Mutations in a minibinder designed against a 1,4-dihydroxy-2-naphthoyl-CoA hydrolase

Target, 1,4-dihydroxy-2-naphthoyl-CoA hydrolase from Andreprevotia: MSIWYRNYAVADLDKLCADTAVSYLDIRFAELGEDFVSASMPVDARTVQPMRVLHGGASCLLAETLGSVASNLVINPDAFYAVGAEINASHLRPATRGRVTGIARPIRLGSSQHVWDIRIENEAGGLVCIARLTNVVRRRRDSVERD

Starting minibinder: MKKLSKKQKEKIRKRYEKYIKELEEKAPKSDKFTLQDLVGGLYFHMDDDDPGDYFLEILKKLRELKKKNGGKLDVKEAIELAIKELKKILKLYQ

A model of the two together, with the target as the first chain:
């Protein structure tokens, strides 16, 4: 039993992010499970910091992307949208090559607030970053179906 | 848990009661009502003042029922389980 509002396919997620910072950094969605979404991001000149390890800010962008997309898949897109309110992250291990993979899982899916747990791993399965994203869910101006 | 007034609790209770009644009316007509409709309705009717993550908790139980039934989930069974769980939540607002 899926948490998603519609029967989405993972291929739809890459299309959603076309011509954005997400596609510019070559973030690719990998799996849409019943209660999680995953994506990978390269570790290269696009995402490293001056010491040539994965930039902590790039990890945060990946985490924000995963949680923001996940929230918008949970809600009715005709009536609501979700926006980021707060992210925190701990950067635990460097990554220097290949791709990292992030997985977002829900902590709380309220009517006005979502909280996501995001974990980012290197190719060896080492934990690179843990993050928590809080999103605010807002009603679209022309949606008045709820009493 | 946030302390709610009697009037606030009554408003939330009436909303849950209305949804439970709608689901009870739909159980005999489940061939027109989908599992996706149930999931959307569960999400739509939860309250920010609820002390738990009832949407996620109910979905977890529905996934367990699906697994028990060999990967299939009958809509009537799903509605019946959802009603049972919603009635537990309703008691918190009495």
């Amino acid at each position: 039993m899926s948490i998603w509002y519609r029967n989405y396919a993972v291929a739809d997620l890459d299309k959603l992010c076309a011509d954005t910072a997400v596609s510019y950094l070559d973030i690719r969605f990998a799996e849409l499970g019943e209660d999680f979404v995953s994506a990978s991001m390269p570790v290269d000149a696009r995402t490293v910091q001056p010491m040539r390890v994965l930039h902590g800010g790039a990890s945060c962008l990946l985490a924000e992307t995963l949680g923001s997309v996940a929230s918008n898949l949970v809600i009715n897109p005709d009536a609501f949208y979700a926006v980021g309110a707060e992210i925190n992250a701990s950067h635990l291990r460097p990554a220097t090559r290949g791709r990292v993979t992030g997985i977002a899982r829900p902590i709380r899916l309220g009517s006005s607030q979502h909280v996501w747990d995001i974990r980012i791993e290197n190719e060896a399965g080492g934990l690179v970053c843990i993050a928590r994203l809080t999103n605010v869910v807002r009603r679209r101006r022309d949606s008045v179906e709820r009493d | 848990m946030k302390k709610l007034s009697k009037k606030q609790k009554e408003k939330i209770r009436k909303r849950y009661e209305k949804y439970i009644k709608e689901l009870e009316e739909k159980a005999p007509k489940s061939d027109k009502f989908t599992l996706q409709d149930l999931v959307g309705g569960l999400y739509f009717h939860m309250d920010d003042d609820d002390p738990g993550d009832y949407f996620l908790e109910i979905l977890k139980k529905l996934r367990e029922l699906k697994k028990k039934n060999g990967g299939k989930l009958d809509v009537k069974e799903a509605i019946e389980l959802a009603i049972k769980e919603l009635k537990k939540i309703l008691k918190l607002y009495q």

Every structure and binding effect described here is a computational prediction, not a measurement.

Variant 1. G40A in helix 2 of the binder is combined with L73I in a loop. G40 has no steady contact with the target, while L73 rests against target M1. Predicted binding is essentially unchanged, and the starting design remains the parent sequence. A40 packs against target Y5 and I73 only grazes M1, so either both effects are small or they offset each other.

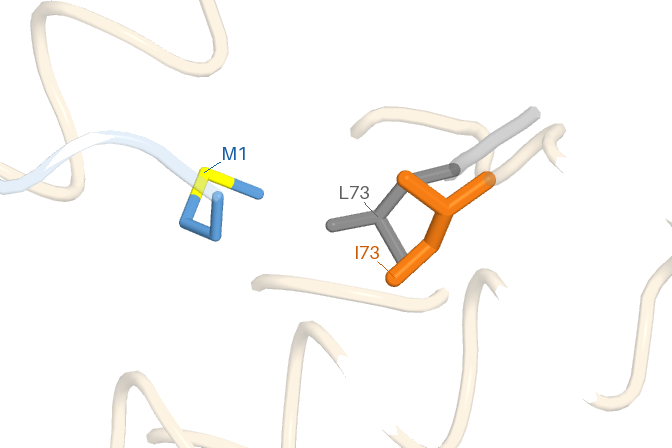
L73I beside target M1, with the old side chain gray, the new one orange and target residues blue, as in all close-ups. Only one of the repeated predictions is pictured each time, with dashes for its possible hydrogen bonds; only those that persist from model to model count as bonds in the text.

Variant 2. L59D and R63K both lie in helix 3. L59 packs against target M1 and I3, while R63 hydrogen-bonds to the M1 backbone, touches M1 and E34, and forms a salt bridge with D35. The variant is expected to be a weaker binder and is dropped. The model cannot place it with confidence. Aspartate may be costly because it puts a charge against hydrophobic side chains and near acidic ones, and lysine cannot reproduce all of arginine's hydrogen bonding, but the two effects cannot be separated here.

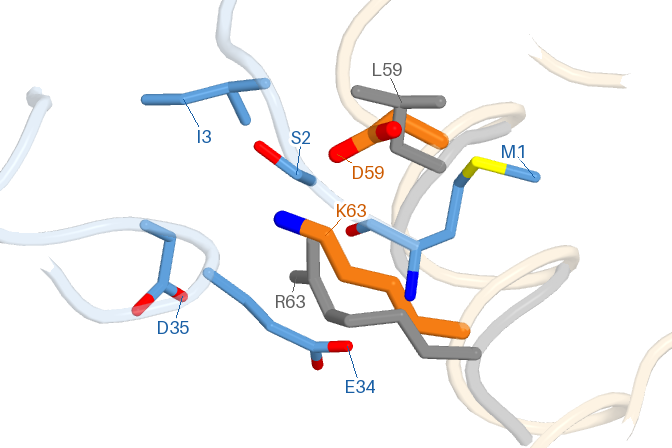
R63K and L59D, laid onto the earlier design's pose, with target M1, S2, I3, E34 and D35.

Variant 3. K60R replaces a helix 3 lysine that makes no lasting contact with the target. By the model, the variant is about as likely to bind as the parent sequence, which is kept. No reliable pose is available for R60. Exchanging one long, positive side chain for another probably matters little at a position that contributes no steady contact.

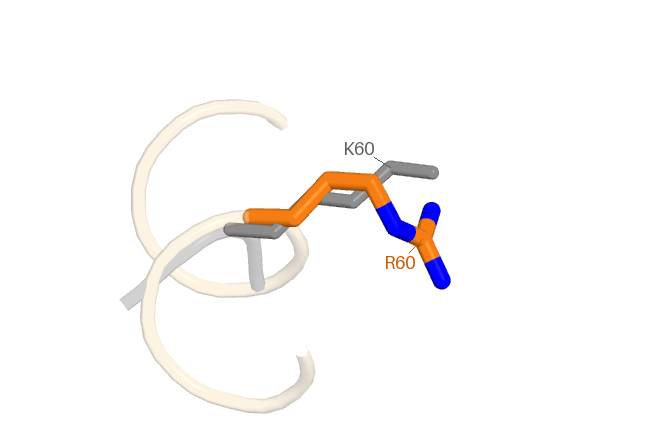
K60R, with no target residue close enough to be drawn.

Variant 4. R63E reverses the charge of the binder arginine that contacts target M1 and E34 and pairs with D35. The result is a poorer predicted binder, and R63 stays. The pose is uncertain, but a glutamate here would lose the salt bridge and face the acidic E34 and D35, so repulsion is a likely cause.

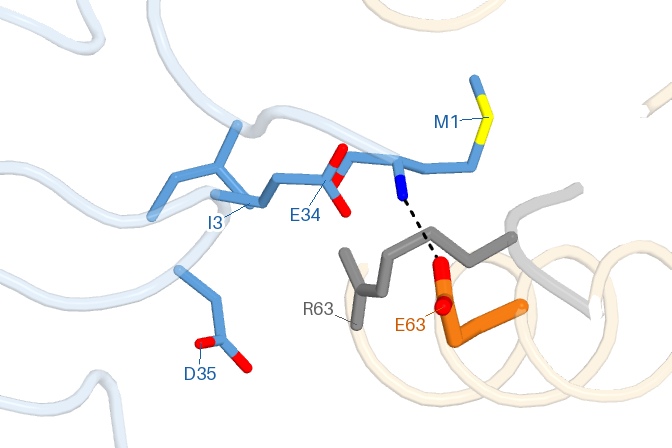
R63E with target M1, I3, E34 and D35.

Variant 5. F55Y and L59F change neighboring turns of helix 3. F55 lies against target I3 and L109, and L59 against M1 and I3. This variant is expected to be a much stronger binder, and it becomes the parent sequence. Y55 keeps the contact with L109, while F59 spreads across target M1, S2, I3, E34 and D35. Elsewhere, binder Q36 gains a hydrogen bond to the backbone of target S2, the backbone of binder D48 bonds to S111, and binder L56 reaches R108, although R63 loses its bond to the M1 backbone. The broad phenylalanine ring may fill the space beside the target's N-terminus better than leucine does, but neither mutation is tested alone, so the gain belongs to the pair.

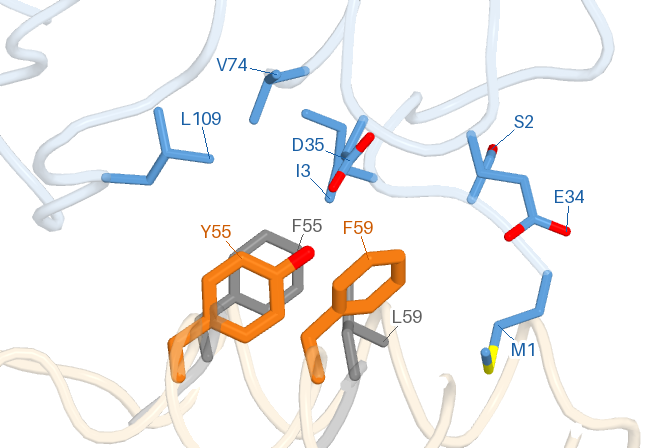
L59F and F55Y with target M1, S2, I3, E34, D35, V74 and L109.

Variant 6. F59I replaces the ring that covers target M1 to I3, E34 and D35. The model rates the variant far less likely to bind, and F59 is retained. No dependable pose emerges. Isoleucine is also hydrophobic, but it is smaller and branches close to the backbone, which suggests that this site depends on size and shape as well as on nonpolar character.

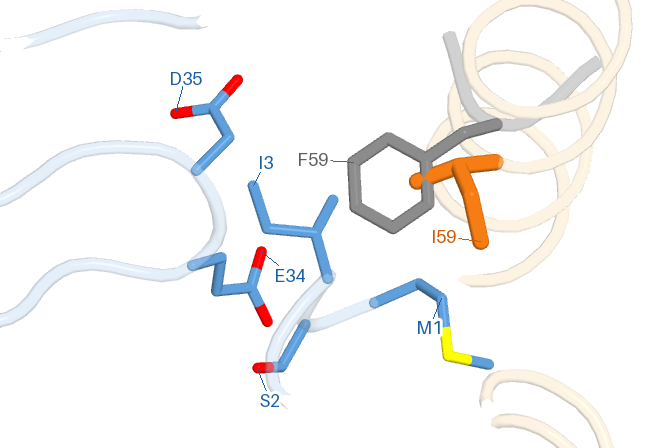
F59I with target M1, S2, I3, E34 and D35.

Variant 7. Q36M alters a helix 2 glutamine that hydrogen-bonds to the backbone of target S2 and W4. A much poorer predicted binder results, so the parent sequence stands. The model does not settle on a pose. Methionine is similar in length to glutamine but has no amide, and it would probably leave these backbone groups of the target without hydrogen-bonding partners.

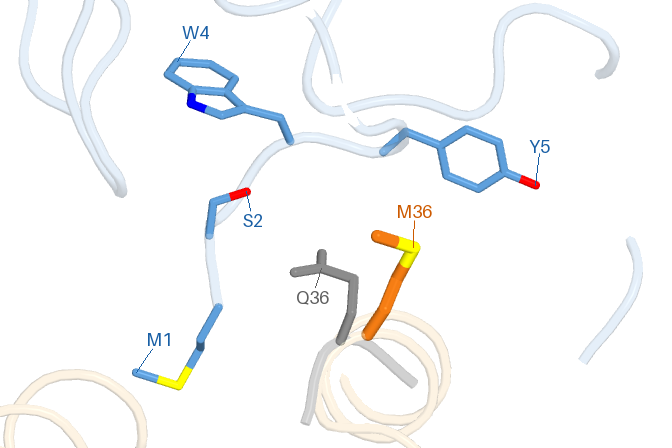
Q36M, laid onto the earlier design's pose, with target M1, S2, W4 and Y5.

Variant 8. Y43V, also in helix 2, replaces a tyrosine that packs against target V74 and L109 and hydrogen-bonds to H114 and the backbone of G110. The variant is expected to be a far weaker binder and is set aside. Its placement on the target is uncertain. Tyrosine offers both a ring for the hydrophobic surface and a hydroxyl for the polar groups beside it, whereas valine is probably too short for the first role and has no polar group for the second.

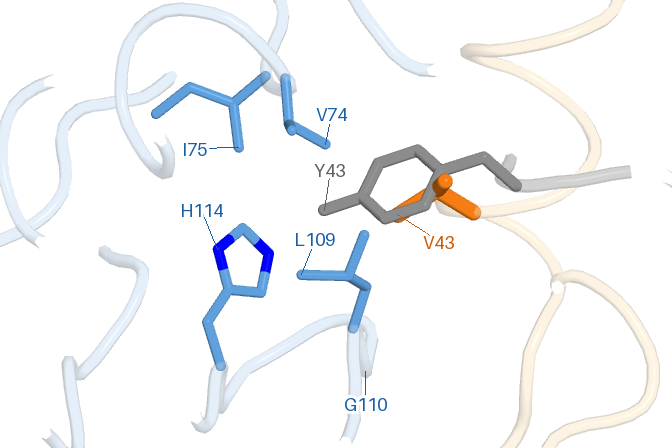
Y43V with target V74, I75, L109, G110 and H114.

Variant 9. G40N adds a side chain at the helix 2 glycine, which has no steady target contact. By the model, this variant is more likely to bind, and it takes over as the parent sequence. N40 packs against target Y5 and hydrogen-bonds to its backbone, while binder F59 loses contact with M1. The new bond extends the recognition of the target's backbone that binder Q36 provides nearby. It is the likely source of the gain, since A40 also touches Y5 but brings no evident benefit, albeit in an earlier background and alongside L73I.

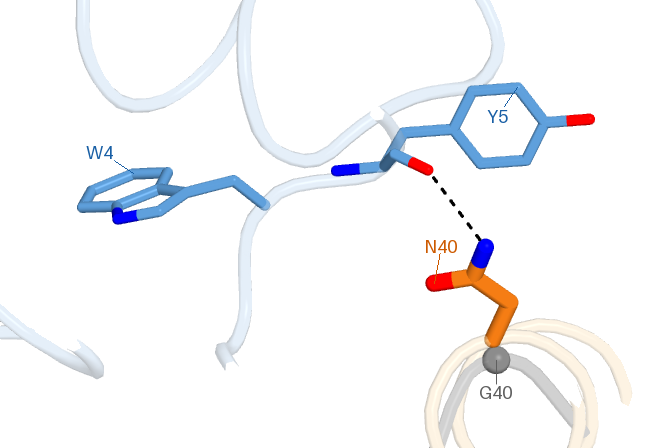
G40N with target W4 and Y5.

Variant 10. R63W replaces an arginine that, in the current parent sequence, packs against target M1 and forms salt bridges with E34 and D35. The variant is a poorer predicted binder and is not carried forward. W63 lies against M1 and E34, and M1 regains contact with binder F59 while losing it with L73. The salt bridges are gone, and packing by a neutral ring apparently does not make up for them. As with R63E, the result suggests that this acidic patch prefers a positive partner.

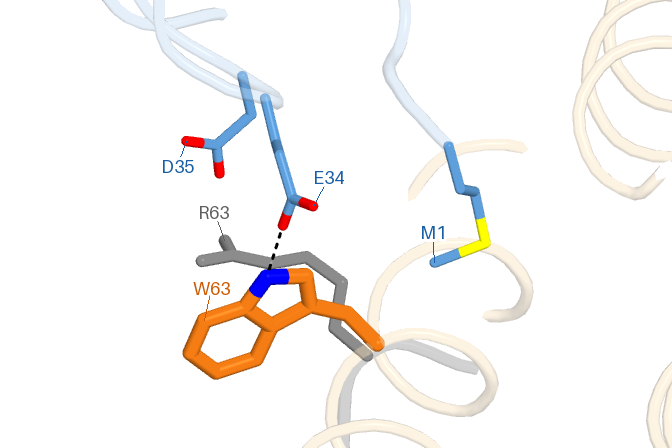
R63W with target M1, E34 and D35.

Variant 11. V39A and Y43Q are made together in helix 2. V39 touches target M1. Y43 packs against V74 and L109, bonds to G110 and H114, and also bonds through its own backbone to target R146. The double mutant is far less likely to bind, by the model, and both mutations are discarded. It has no trustworthy pose. Glutamine can form hydrogen bonds but lacks the aromatic surface, and alanine offers M1 less to rest on. Loss of the ring could be enough, given Y43V, though V39A may contribute.

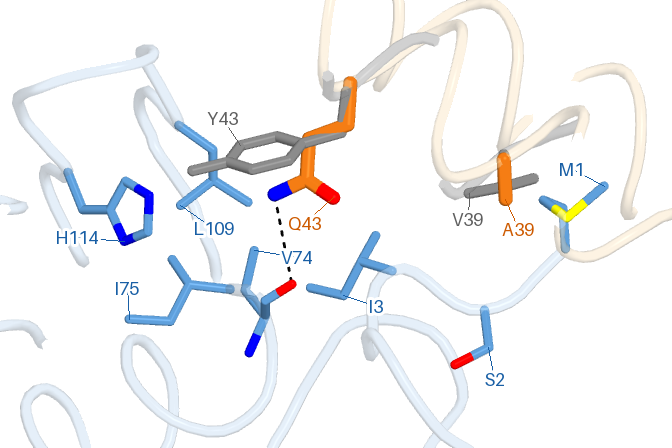
Y43Q and V39A with target M1, S2, I3, V74, I75, L109 and H114.

Variant 12. F44E puts a charge in place of a helix 2 phenylalanine that only brushes target R146. The variant is neither a better nor a poorer predicted binder, and the parent sequence is unchanged. E44 makes marginal contact with target Y5, while binder M46 picks up G110 and F59 picks up M1. Tolerance of so different a side chain suggests that position 44 lies at the rim of the interface.

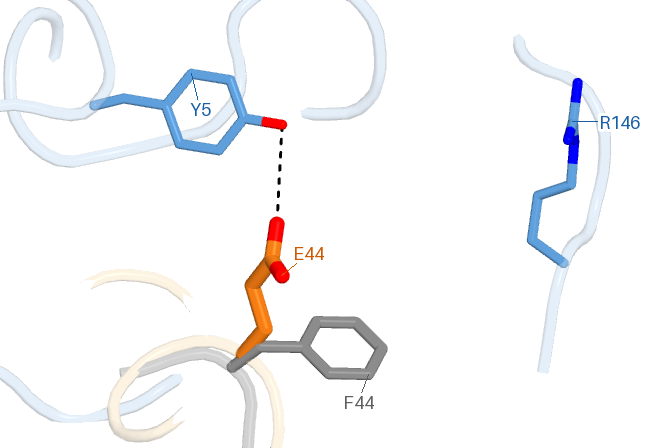
F44E with target Y5 and R146.

Variant 13. A27L in helix 1 is paired with R63W. A27 has no steady contact with the target, whereas R63 touches target M1 and pairs with E34 and D35. This combination is expected to be a much weaker binder and is rejected. L27 likewise has no steady target contact, and W63 packs against M1 and E34 and hydrogen-bonds to E34. Binder L35 and F59 gain contact with M1 and the backbone of binder G52 bonds to target R108, while Y55 loses I3 and L73 loses M1. The drop exceeds that of R63W alone, which points to an added cost from A27L. The contacts do not explain it, though the larger leucine might disturb the binder's own packing.

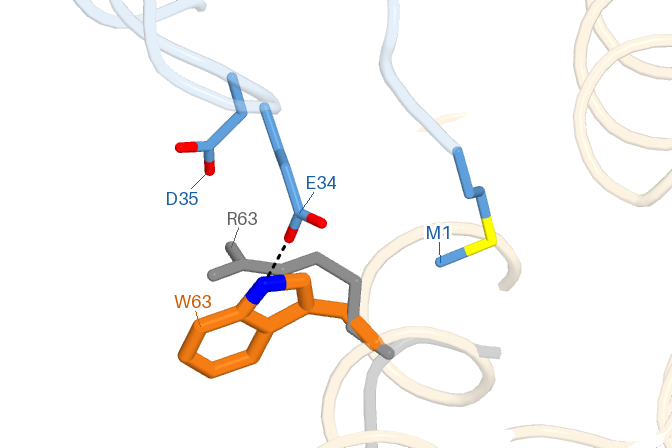
R63W with target M1, E34 and D35.

Variant 14. K60R is now made in the parent sequence carrying N40, Y55 and F59, where K60 still lacks a steady target contact. The expected binding strength stays about the same, and lysine is kept. R60 hydrogen-bonds to the backbone of target P106, and binder F59 again touches M1. A bond made by a flexible side chain at the edge of the site may gain little over its interactions with water, which would fit the neutral outcome in both backgrounds.

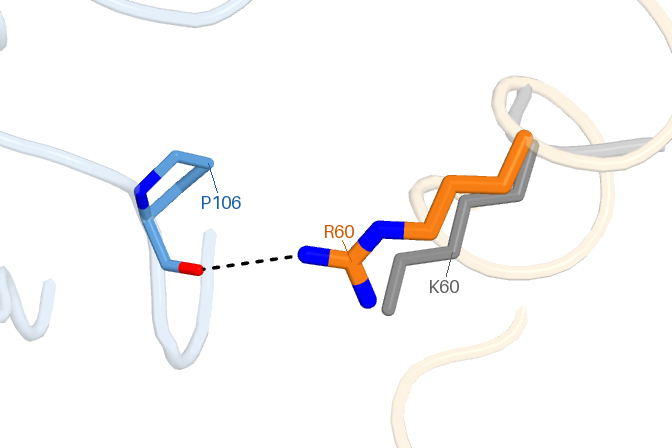
K60R with target P106.

Variant 15. L56I swaps isomers at a helix 3 position that packs against P106, R108 and L109 on a strand of the target. The model finds this variant less likely to bind, so L56 remains. I56 keeps P106 and L109 but loses R108, while binder F59 gains M1. With its branch closer to the backbone, isoleucine probably fits the strand less closely, and it is also somewhat less favorable in a helix.

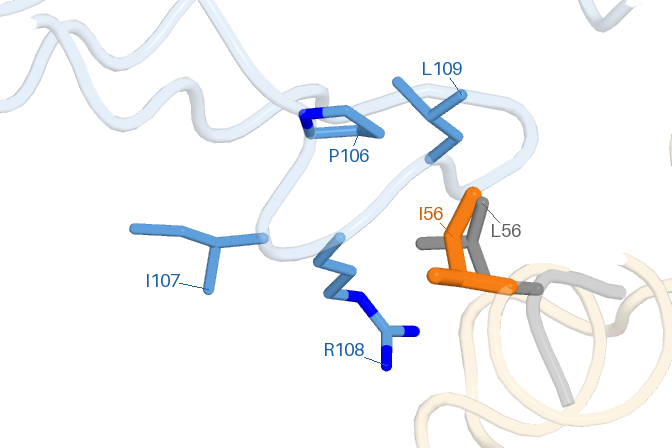
L56I with target P106, I107, R108 and L109.

Variant 16. D50E lengthens an acidic loop residue that only grazes target R108. The variant is a better predicted binder and is adopted as the parent sequence. E50 itself has no steady contact with the target. Binder M46 now packs against target G110 and S111, L56 gains I107 and loses L109, and F59 loses E34. No direct contact of E50 accounts for the gain, which may come from a small change in how the loop settles.

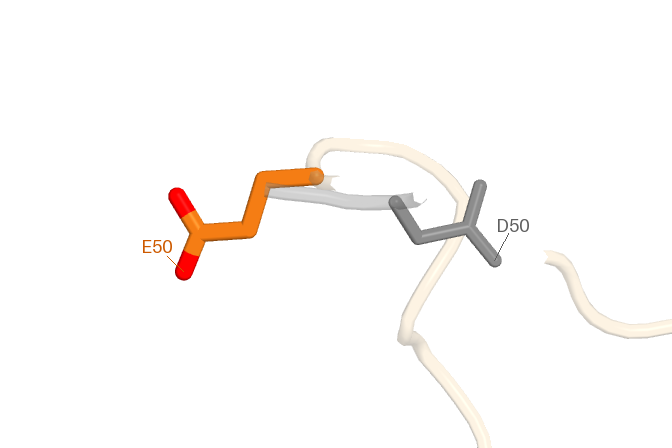
D50E, with no target residue close enough to be drawn.

The best design overall is variant 16, which carries G40N, D50E, F55Y and L59F. It is expected to be a much stronger binder than the starting design, and its interface is modelled with confidence.

Final minibinder: MKKLSKKQKEKIRKRYEKYIKELEEKAPKSDKFTLQDLVNGLYFHMDDDEPGDYYLEIFKKLRELKKKNGGKLDVKEAIELAIKELKKILKLYQ

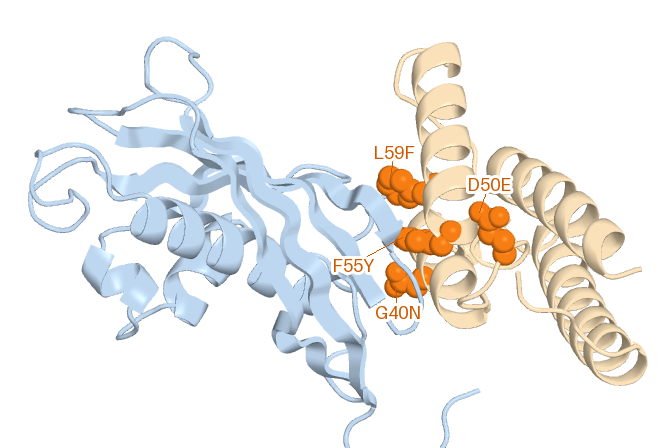
The whole final complex, with the target pale blue, the binder pale orange and the side chains that differ from the start as orange spheres.

On this target, the predictions favor a binder that engages the N-terminal residues M1 to Y5, the acidic pair E34 and D35, and the stretch from P106 to H114. The backbone of the N-terminal segment is best met by side-chain amides, with binder Q36 bonding to S2 and W4, and N40 to Y5. The adjoining surface suits hydrophobic and aromatic side chains. Binder F59 covers S2 and I3, Y55 lies against I3 and L109, and V39, L62 and L73 surround M1, although only F59 is tested individually.

The model also favors tyrosine at binder position 43, which combines packing on target V74 and L109 with hydrogen bonds to G110 and H114, and leucine at position 56 against the strand at P106 and I107. Opposite target E34 and D35, it prefers arginine at position 63, with K66 adding a salt bridge to E34. In the loop, binder D48 bonds to target R108, S111 and S112, and D53 pairs with R108, but neither is varied. Glutamate is preferred to aspartate at position 50, probably for an indirect reason, while positions 44 and 60 tolerate the mutations tried.

The predictions argue against losing the amide at binder position 36 or the ring at position 43, against isoleucine at 56 or 59, and against an acidic or neutral aromatic residue at 63. Leucine at position 27 also appears unfavorable, although it is seen only together with R63W.